The starting design was a 92-residue helical minibinder set against a lineage-specific thermal regulator protein from Planctomycetaceae. All structures and outcomes here were computed, so statements about binding describe predicted interfaces that no experiment has checked.

Target sequence, possibly one domain of the protein: MASPNASPERLSPDLVRGSLDLMALATLAEGPAYGLAVQQRLRAASGGLVEANPGTLYPLLHRLEADGLIAADWRTEEGRRRKWYALTAAGRGKLTDRAAQWYAYAEMVRGLLEPAVGPPVLAPKPA

Starting binder: SMSMAEVIKMAQEEGPEAVYKKNGIDKKAFKKAYDRIADEAIEKGLDSLLSLAELVKKKLGSAAEIGLFFALMLDDDPLDELEESGFDLDEQ

Predicted starting complex, target first:
Amino acid sequence: MASPNASPERLSPDLVRGSLDLMALATLAEGPAYGLAVQQRLRAASGGLVEANPGTLYPLLHRLEADGLIAADWRTEEGRRRKWYALTAAGRGKLTDRAAQWYAYAEMVRGLLEPAVGPPVLAPKPA
Amino acid sequence: SMSMAEVIKMAQEEGPEAVYKKNGIDKKAFKKAYDRIADEAIEKGLDSLLSLAELVKKKLGSAAEIGLFFALMLDDDPLDELEESGFDLDEQ
């Protein structure tokens, strides 16, 4: 069965850069995670459309921590220390508020686009 | 002077305060540099841990400060992560 592919192979860097912090926060809403797990989660959730490069992701996590949106919890098991991040109350509030705004924005943009270029290309129903 | 590996181990076992004291690192100046380096990495869109490590090496200058930076920033095995990136640990 052929599947028409109108989706980009990769998202525009400008789109990713403007939302990477919110995507990282969303990953942490599922529970505490260390940085490699955040990176893996983002890659998997996007089907490879988002690349959270280590040279940027770790500094971003630091910035989110410095802003009080996430907190580090160092855990030591069998002599191995890992820095586990968790959402703070402020981080959860920010995620919730920005998610609501993002959904409203996306719906407005979709309403403008559909008359101009047709409905979004989703997995079409097979005949 | 302490190697990066020794600094990372000390930071993990005794905490970063011990590293500041043992190596005479000005905590306030270090934290300012740490934040500035992180912001620069984000602004430049650095794509690899190696490129971050090259920036850190240029900005900090000592093995102790470089080791502390990565002990604080990376969240698993900093030495393994840096070695896998191609960063030359022996250069310091």
């Amino acid at each position: 069965m052929a599947s028409p592919n109108a989706s980009p192979e990769r998202l525009s860097p400008d789109l990713v850069r403007g939302s990477l912090d919110l995507m990282a926060l969303a990953t942490l809403a599922e529970g505490p995670a260390y940085g490699l797990a955040v990176q893996q989660r983002l890659r998997a959730a996007s089907g490879g459309l988002v690349e959270a490069n280590p040279g940027t992701l770790y500094p971003l996590l630091h910035r989110l921590e410095a802003d009080g949106l996430i907190a580090a919890d160092w855990r030591t098991e069998e002599g191995r220390r890992r820095k586990w991040y968790a959402l703070t109350a402020a981080g959860r509030g920010k995620l919730t508020d920005r998610a609501a705004q993002w959904y409203a924005y996306a719906e407005m943009v979709r309403g403008l686009l559909e008359p101009a270029v047709g409905p979004p290309v989703l997995a079409p129903k097979p005949a | 002077s302490m190697s990066m590996a020794e600094v990372i181990k000390m930071a993990q076992e005794e905490g970063p305060e011990a590293v500041y004291k043992k190596n005479g690192i000005d905590k306030k100046a270090f934290k300012k540099a740490y934040d500035r380096i992180a912001d620069e990495a984000i602004e430049k869109g650095l794509d690899s841990l190696l490129s971050l490590a090259e920036l850190v090496k240029k900005k900090l200058g000592s093995a102790a400060e470089i080791g502390l930076f990565f002990a604080l920033m990376l969240d698993d095995d900093p030495l393994d992560e840096l070695e896998e990136s191609g960063f030359d640990l022996d250069e310091q």

The binder's helix 3 lay along a target helix, with A38, A41 and I42 around target P59, and binder Y34 and D35 beside target H62. In the following loop, binder L46 hydrogen-bonded through its backbone to target T56. Binder L52 in helix 4 and M73 in helix 5 also met target P59, while binder M73, L74, D75 and E81 gathered at target Y58. In helix 6, binder D76 formed salt bridges with the target's strand residues R80 and R82.

Every substitution was in the binder, and each variant was built on the baseline, meaning the best design up to that point.

The first variant combined D35E, D39E and D75P, and it underperformed in silico. Proline at loop position 75 kept a backbone hydrogen bond with target K83 but lost the aspartate's bonds to target G35 and Y58. Binder D76 also lost its salt bridges, although D77 gained one. Binder E35 still bonded to target H62 and E39 had no lasting partner, so the loop seemed the likeliest cause.

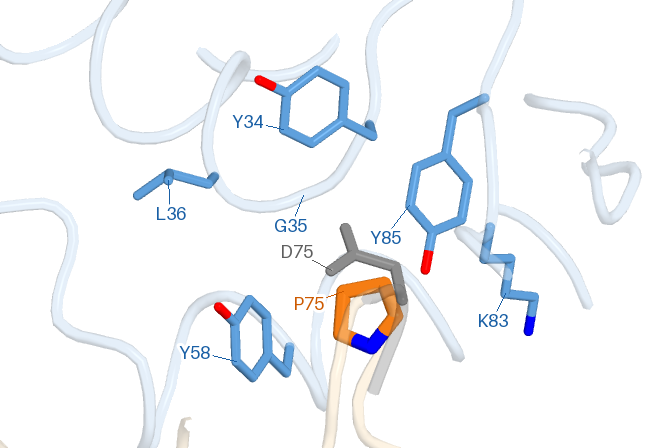
D75P near target Y34, G35, Y58 and K83, with the old side chain gray, the new one orange and target residues blue. Each close-up shows one of several predicted models, with close polar atoms joined by dashes; the text goes by what most predictions agree on, which may be fewer bonds.

L46F with L52F also gave a predicted loss. Binder F52 lay against target G55 and P59, but F46 only grazed the surface, and its backbone bonds to target T56 disappeared. The added bulk may have kept the loop from settling.

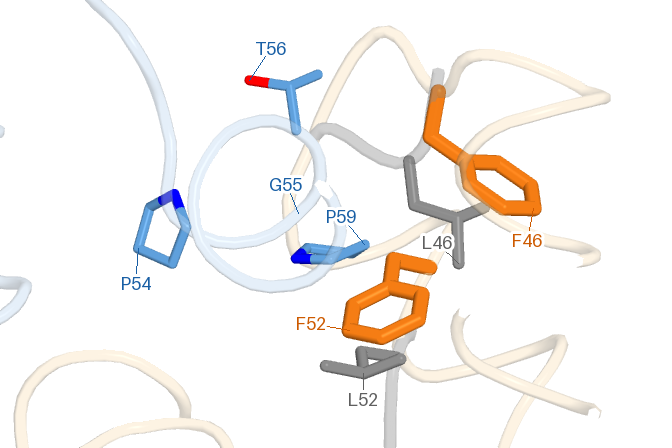
L46F and L52F beside target P54, G55, T56 and P59.

The variant carrying K32A and E81Q was expected to be a stronger binder, and it became the baseline. Position 32 in helix 3 had no stable target contact before or after, and binder Q81 merely brushed target Y58, where the glutamate had made a hydrogen bond. These contacts did not explain the gain.

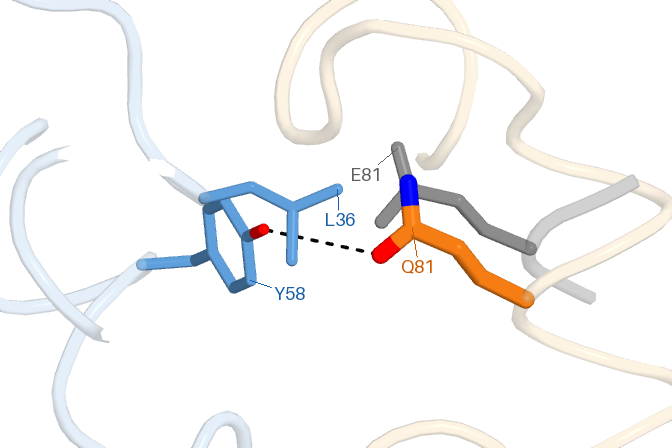
E81Q with target L36 and Y58.

Y34F, I42Q and L49F together made binding far less likely, by the model. Binder F34 still rested on target H62, and F49 in helix 4 gained contact with target P54. Binder Q42, however, kept only target L60, letting go of P59 and R63. A polar amide plausibly suited this largely nonpolar patch poorly, though its effect was not isolated.

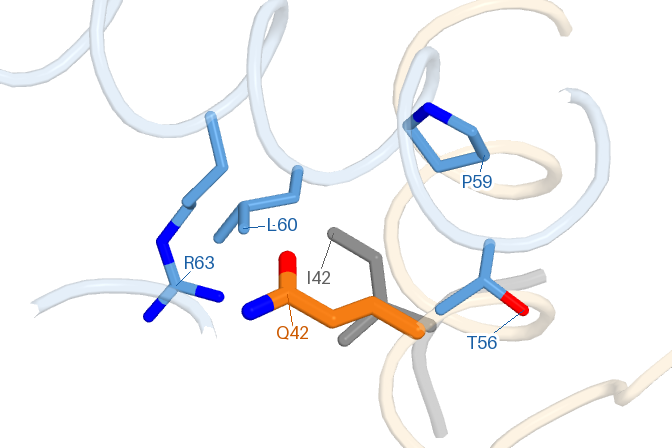
I42Q among target T56, P59, L60 and R63.

Combining D35S, A41G and D77E produced a large predicted loss. Binder S35 retained the hydrogen bond to target H62, and E77 added a salt bridge with target R80, but G41 no longer packed against target P59. Glycine removes a methyl group and tends to destabilize helices, which may have outweighed the new charge pair.

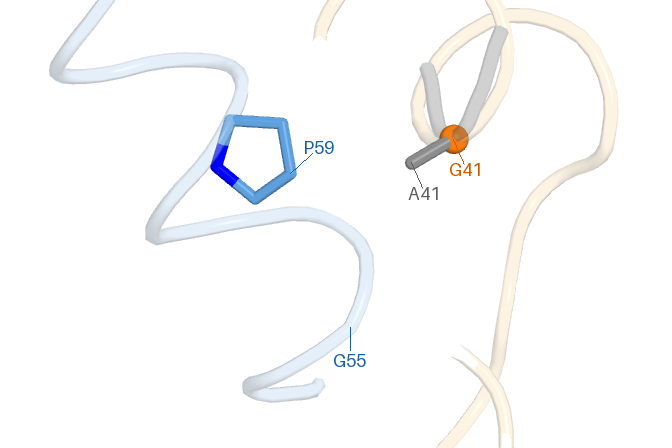
A41G next to target G55 and P59.

L74W alone was expected to weaken binding. The tryptophan, in the loop after helix 5, preserved the leucine's contact with target Y58 and also reached target P54. The contacts offered no clear reason for the loss, although the large ring may have been awkward to accommodate.

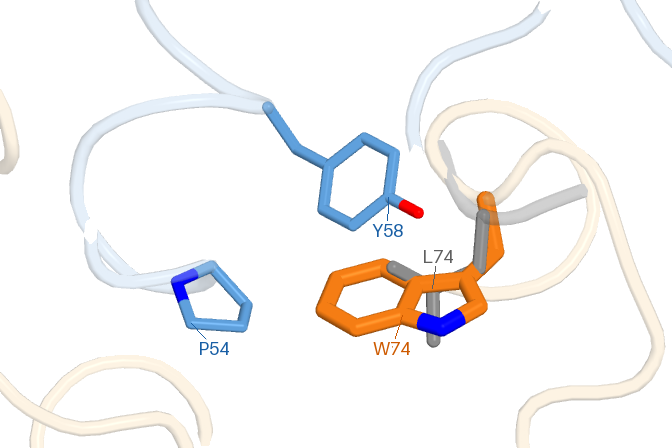
L74W beside target P54 and Y58.

A variant with I42Q, L46N and Q81V badly underperformed in silico, and it could not be placed reliably on the target. In the baseline, binder I42 had covered target P59, L60 and R63, and binder L46 had rested on target G55, while binder Q81 was peripheral. Making both hydrophobic residues polar was a plausible cause.

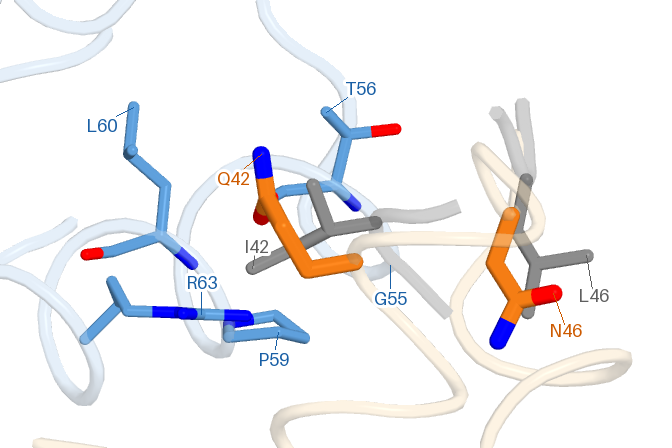
I42Q and L46N with target G55, T56, P59, L60 and R63.

With G45S, S48K and L52Q, the design was much less likely to bind, by the model, and its position became uncertain. Binder loop residues G45 and S48 had only skimmed the target, whereas L52 had packed against target G55 and P59. Lost hydrophobic packing, an altered loop shape or both could have been responsible.

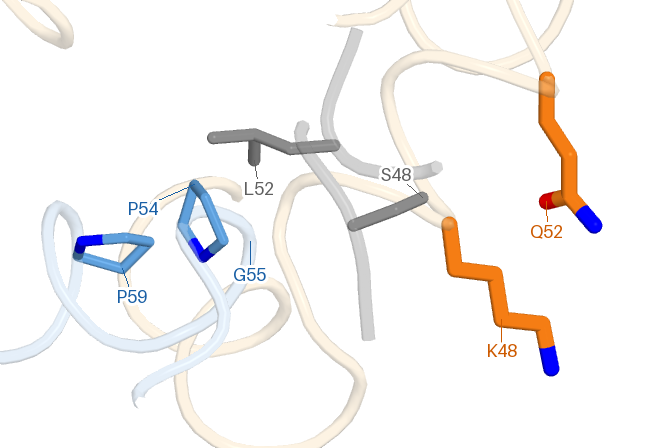
L52Q and S48K, overlaid on the baseline's pose, near target P54, G55 and P59.

Pairing A38G with S48L brought a large predicted loss, with no dependable binding arrangement. The methyl group of binder A38 had sat on target P59, and binder S48 had lain near target N53 and G55. Glycine may have loosened helix 3, or leucine may have crowded the loop.

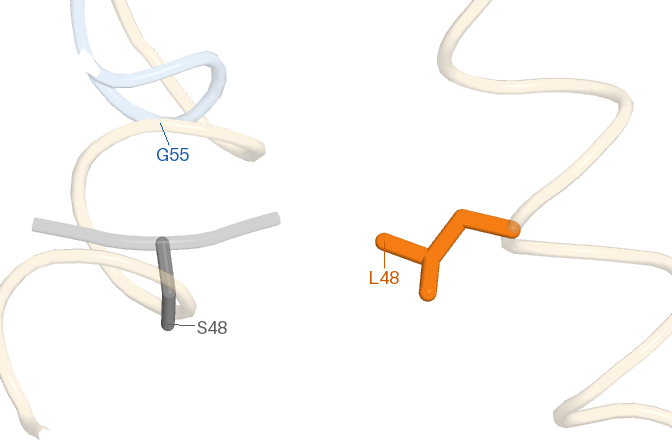
S48L near target G55, with the variant superimposed on the baseline's pose.

F70L and M73P, both in helix 5, were expected to make a far weaker binder. No trustworthy complex emerged. Binder F70 had made no persistent target contact, but M73 had spanned target Y58 and P59. Proline lacks both methionine's reach and the backbone NH that a helix uses, making it the more obvious suspect.

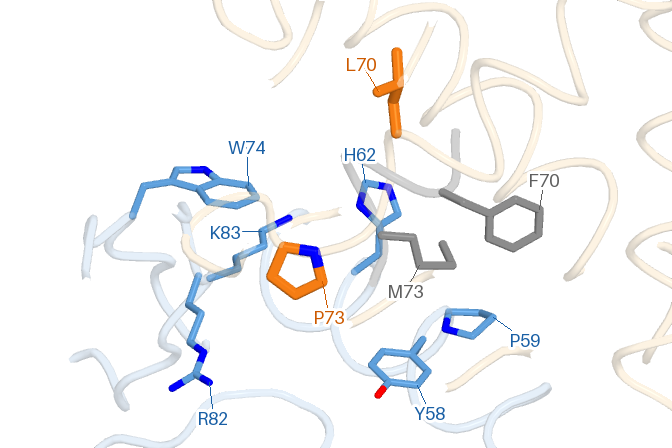
M73P and F70L, laid onto the baseline's pose, with target Y58, P59, H62 and K83.

A11G left predicted binding about the same and was not kept. Alanine and glycine alike only grazed target R81, suggesting that this helix 1 methyl group contributed little to the interface.

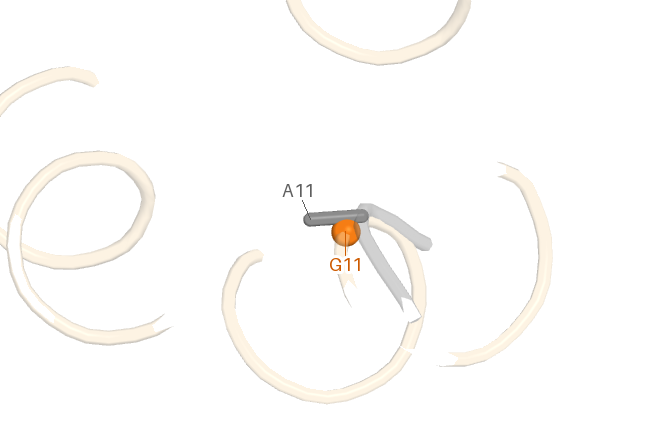
A11G, with no target residue close enough to be drawn.

The L49A variant underperformed in silico. Both residues made only glancing contact with target P54 and G55, so the contacts left the result unexplained. Leucine may have helped support the binder's own structure around helix 4.

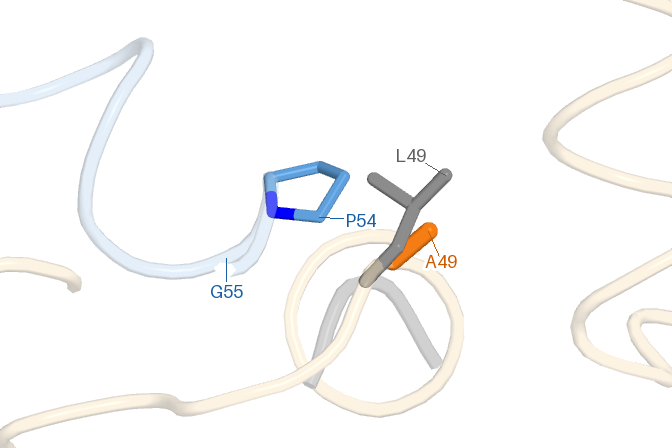
L49A alongside target P54 and G55.

D76G, D77L and P78N, at the start of helix 6, gave a predicted gain and were all carried forward. Binder G76 traded a salt bridge with target R82 for a backbone hydrogen bond with target R81. Its previously unengaged neighbors joined the interface: L77 lay against target Y34 and R80, and N78 hydrogen-bonded to target Y58. Binder L49 and M73 also gained packing, although L52 and D75 each gave up a contact. Removing proline and adding glycine may have let the backbone fit better, but no single substitution could be credited.

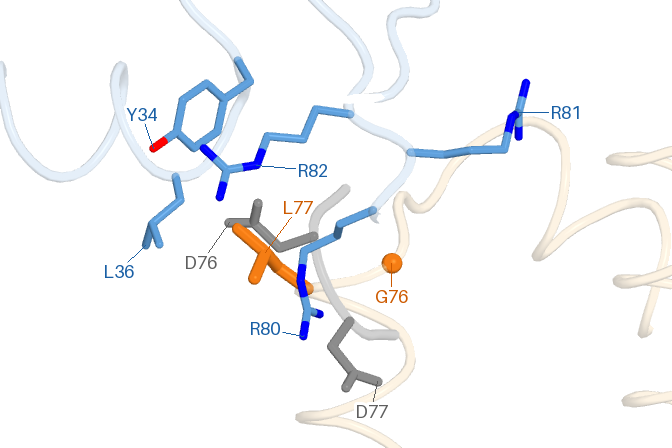
D76G and D77L near target Y34, L36, R80, R81 and R82.

A38M by itself made binding far less likely, by the model. Methionine touched target H62 as well as P59, but the binder shifted. Binder Q12 left target R81, binder D39 lost its salt bridge with target R63, and binder I42 came off target L60. Helix 3 apparently had too little room here for a long side chain.

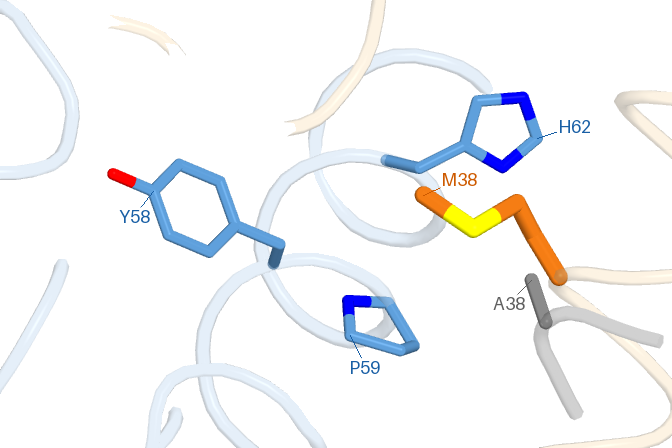
A38M with target Y58, P59 and H62.

I42Y was expected to be a weaker binder. Tyrosine kept the contacts with target P59 and L60, extended to T56 and R63, and made a backbone hydrogen bond to target R17. Binder E43 also gained a salt bridge. These additions did not account for the loss; isoleucine's compact shape may simply have fitted better.

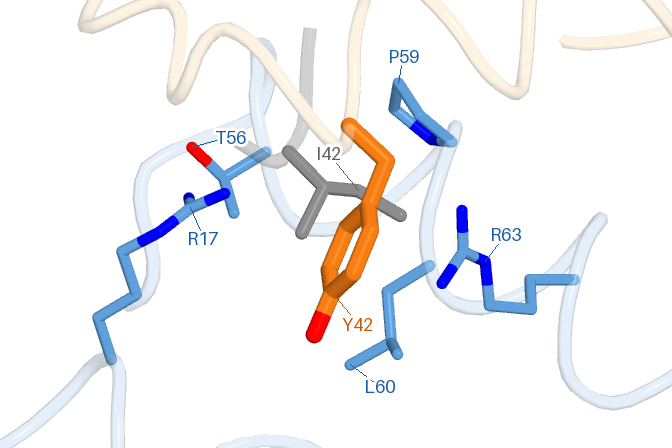
I42Y among target R17, T56, P59, L60 and R63.

L77D outperformed the baseline in silico and was retained. Where leucine had leaned on target Y34 and R80, aspartate touched target L36 and formed salt bridges with target R80 and R82, so charge complementarity probably explained the gain. This restored the starting residue, which had originally lacked a steady partner. The remodeled neighbors at binder positions 76 and 78 had presumably brought it within reach of the arginines.

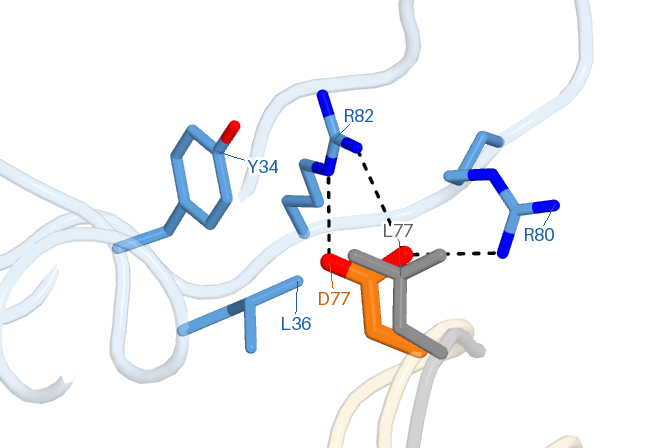
L77D beside target Y34, L36, R80 and R82.

Q12L, D39E and D77N together caused a large predicted loss. Binder L12 still met target R81, and binder E39 kept the salt bridge with target R63. Neutral N77, however, lost the bridges to target R80 and R82. Because asparagine resembles aspartate in size, this pointed to the value of the charge, although the other substitutions could have contributed.

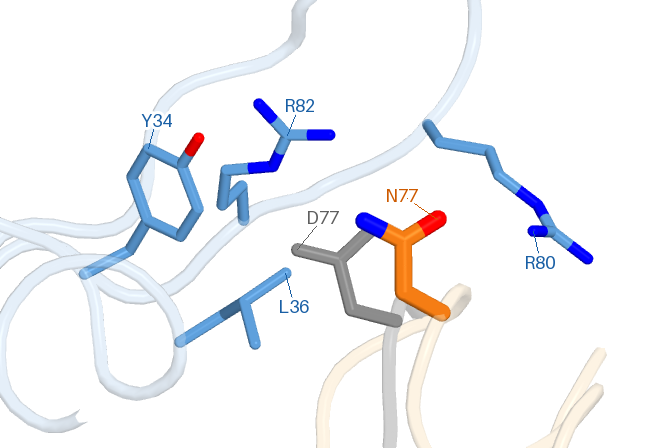
D77N with target Y34, L36, R80 and R82.

The variant with D35N and I42L was less likely to bind, by the model. Binder N35 maintained the hydrogen bond to target H62, and L42 added target T56 and R63 to the isoleucine's contacts. No lost contact explained the result, leaving the missing charge and the different branching as possible causes.

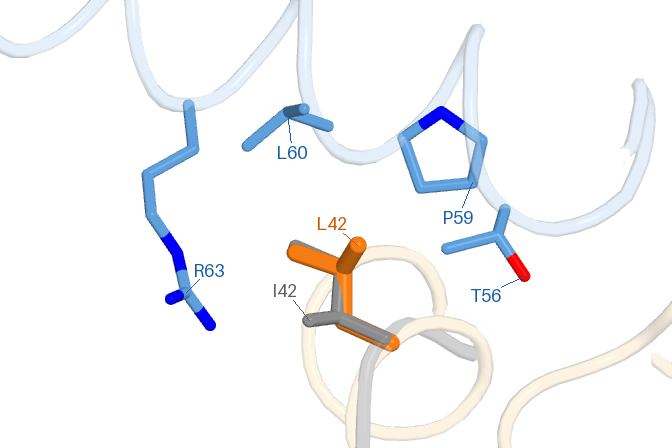
I42L near target T56, P59, L60 and R63.

D35N, D75K and N78Q were expected to yield a much weaker binder, and no reliable placement was found. Binder D75 had lain against target W74 and R82 and bonded to the backbone of target K83, while binder D35 and N78 had bonded to target H62 and Y58, respectively. Lysine may have been repelled by the basic strand, and the longer glutamine may have fitted poorly.

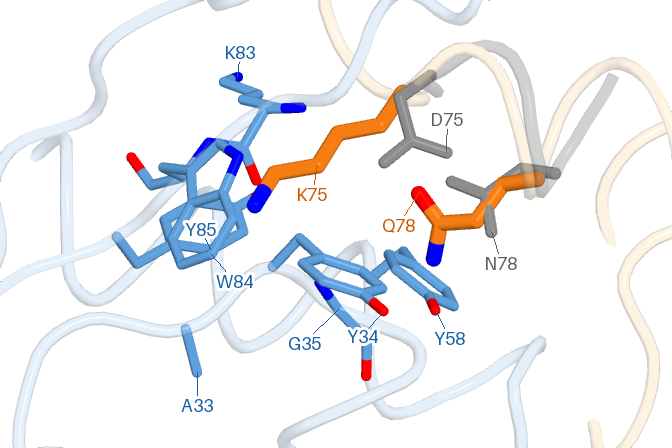
D75K and N78Q, overlaid on the baseline's pose, near target Y34, G35, Y58, K83 and Y85.

The best design overall was the baseline established by L77D. It differed from the start by K32A, D76G, P78N and E81Q, had a confidently predicted interface, and was expected to be a far stronger binder than the starting design.

Final binder: SMSMAEVIKMAQEEGPEAVYKKNGIDKKAFKAAYDRIADEAIEKGLDSLLSLAELVKKKLGSAAEIGLFFALMLDGDNLDQLEESGFDLDEQ

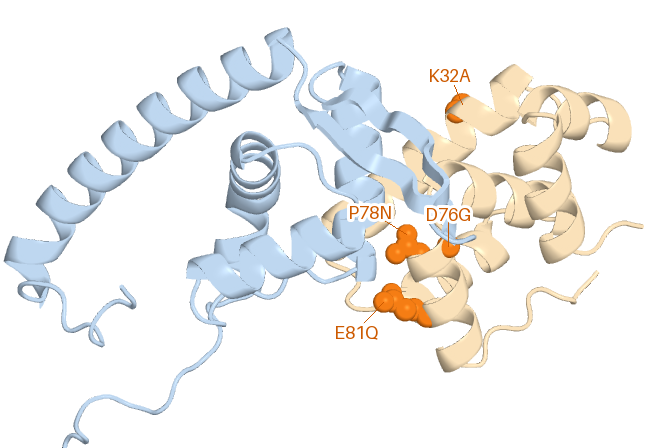
The final complex, with the target pale blue, the binder pale orange and side chains that differ from the start as orange spheres.

Against this target, the predictions favored a close, nonpolar fit around target Y58, P59 and L60. The binder supplied it with small alanines at 38 and 41, isoleucine at 42, methionine at 73 and leucines at 46, 49, 52 and 74, with the L46 backbone bonded to target T56. Polar partners bordered this patch: binder D35 for target H62, binder D39 for target R63 and binder N78 for target Y58. Along the basic strand from target R80 to K83, the favored arrangement was a backbone-bonding glycine at binder position 76 between aspartates at 75 and 77, with the clearest evidence for negative charge at 77.

Single substitutions argued against enlarging binder residues 38, 42 or 74 and against shortening 49. Less directly, combined substitutions argued against polar replacements in the hydrophobic patch, glycine in helix 3, proline at 73 or 75, and positive charge near the basic strand. Extra contacts often accompanied predicted losses, so the predictions favored matching size and charge over simply touching more of the target.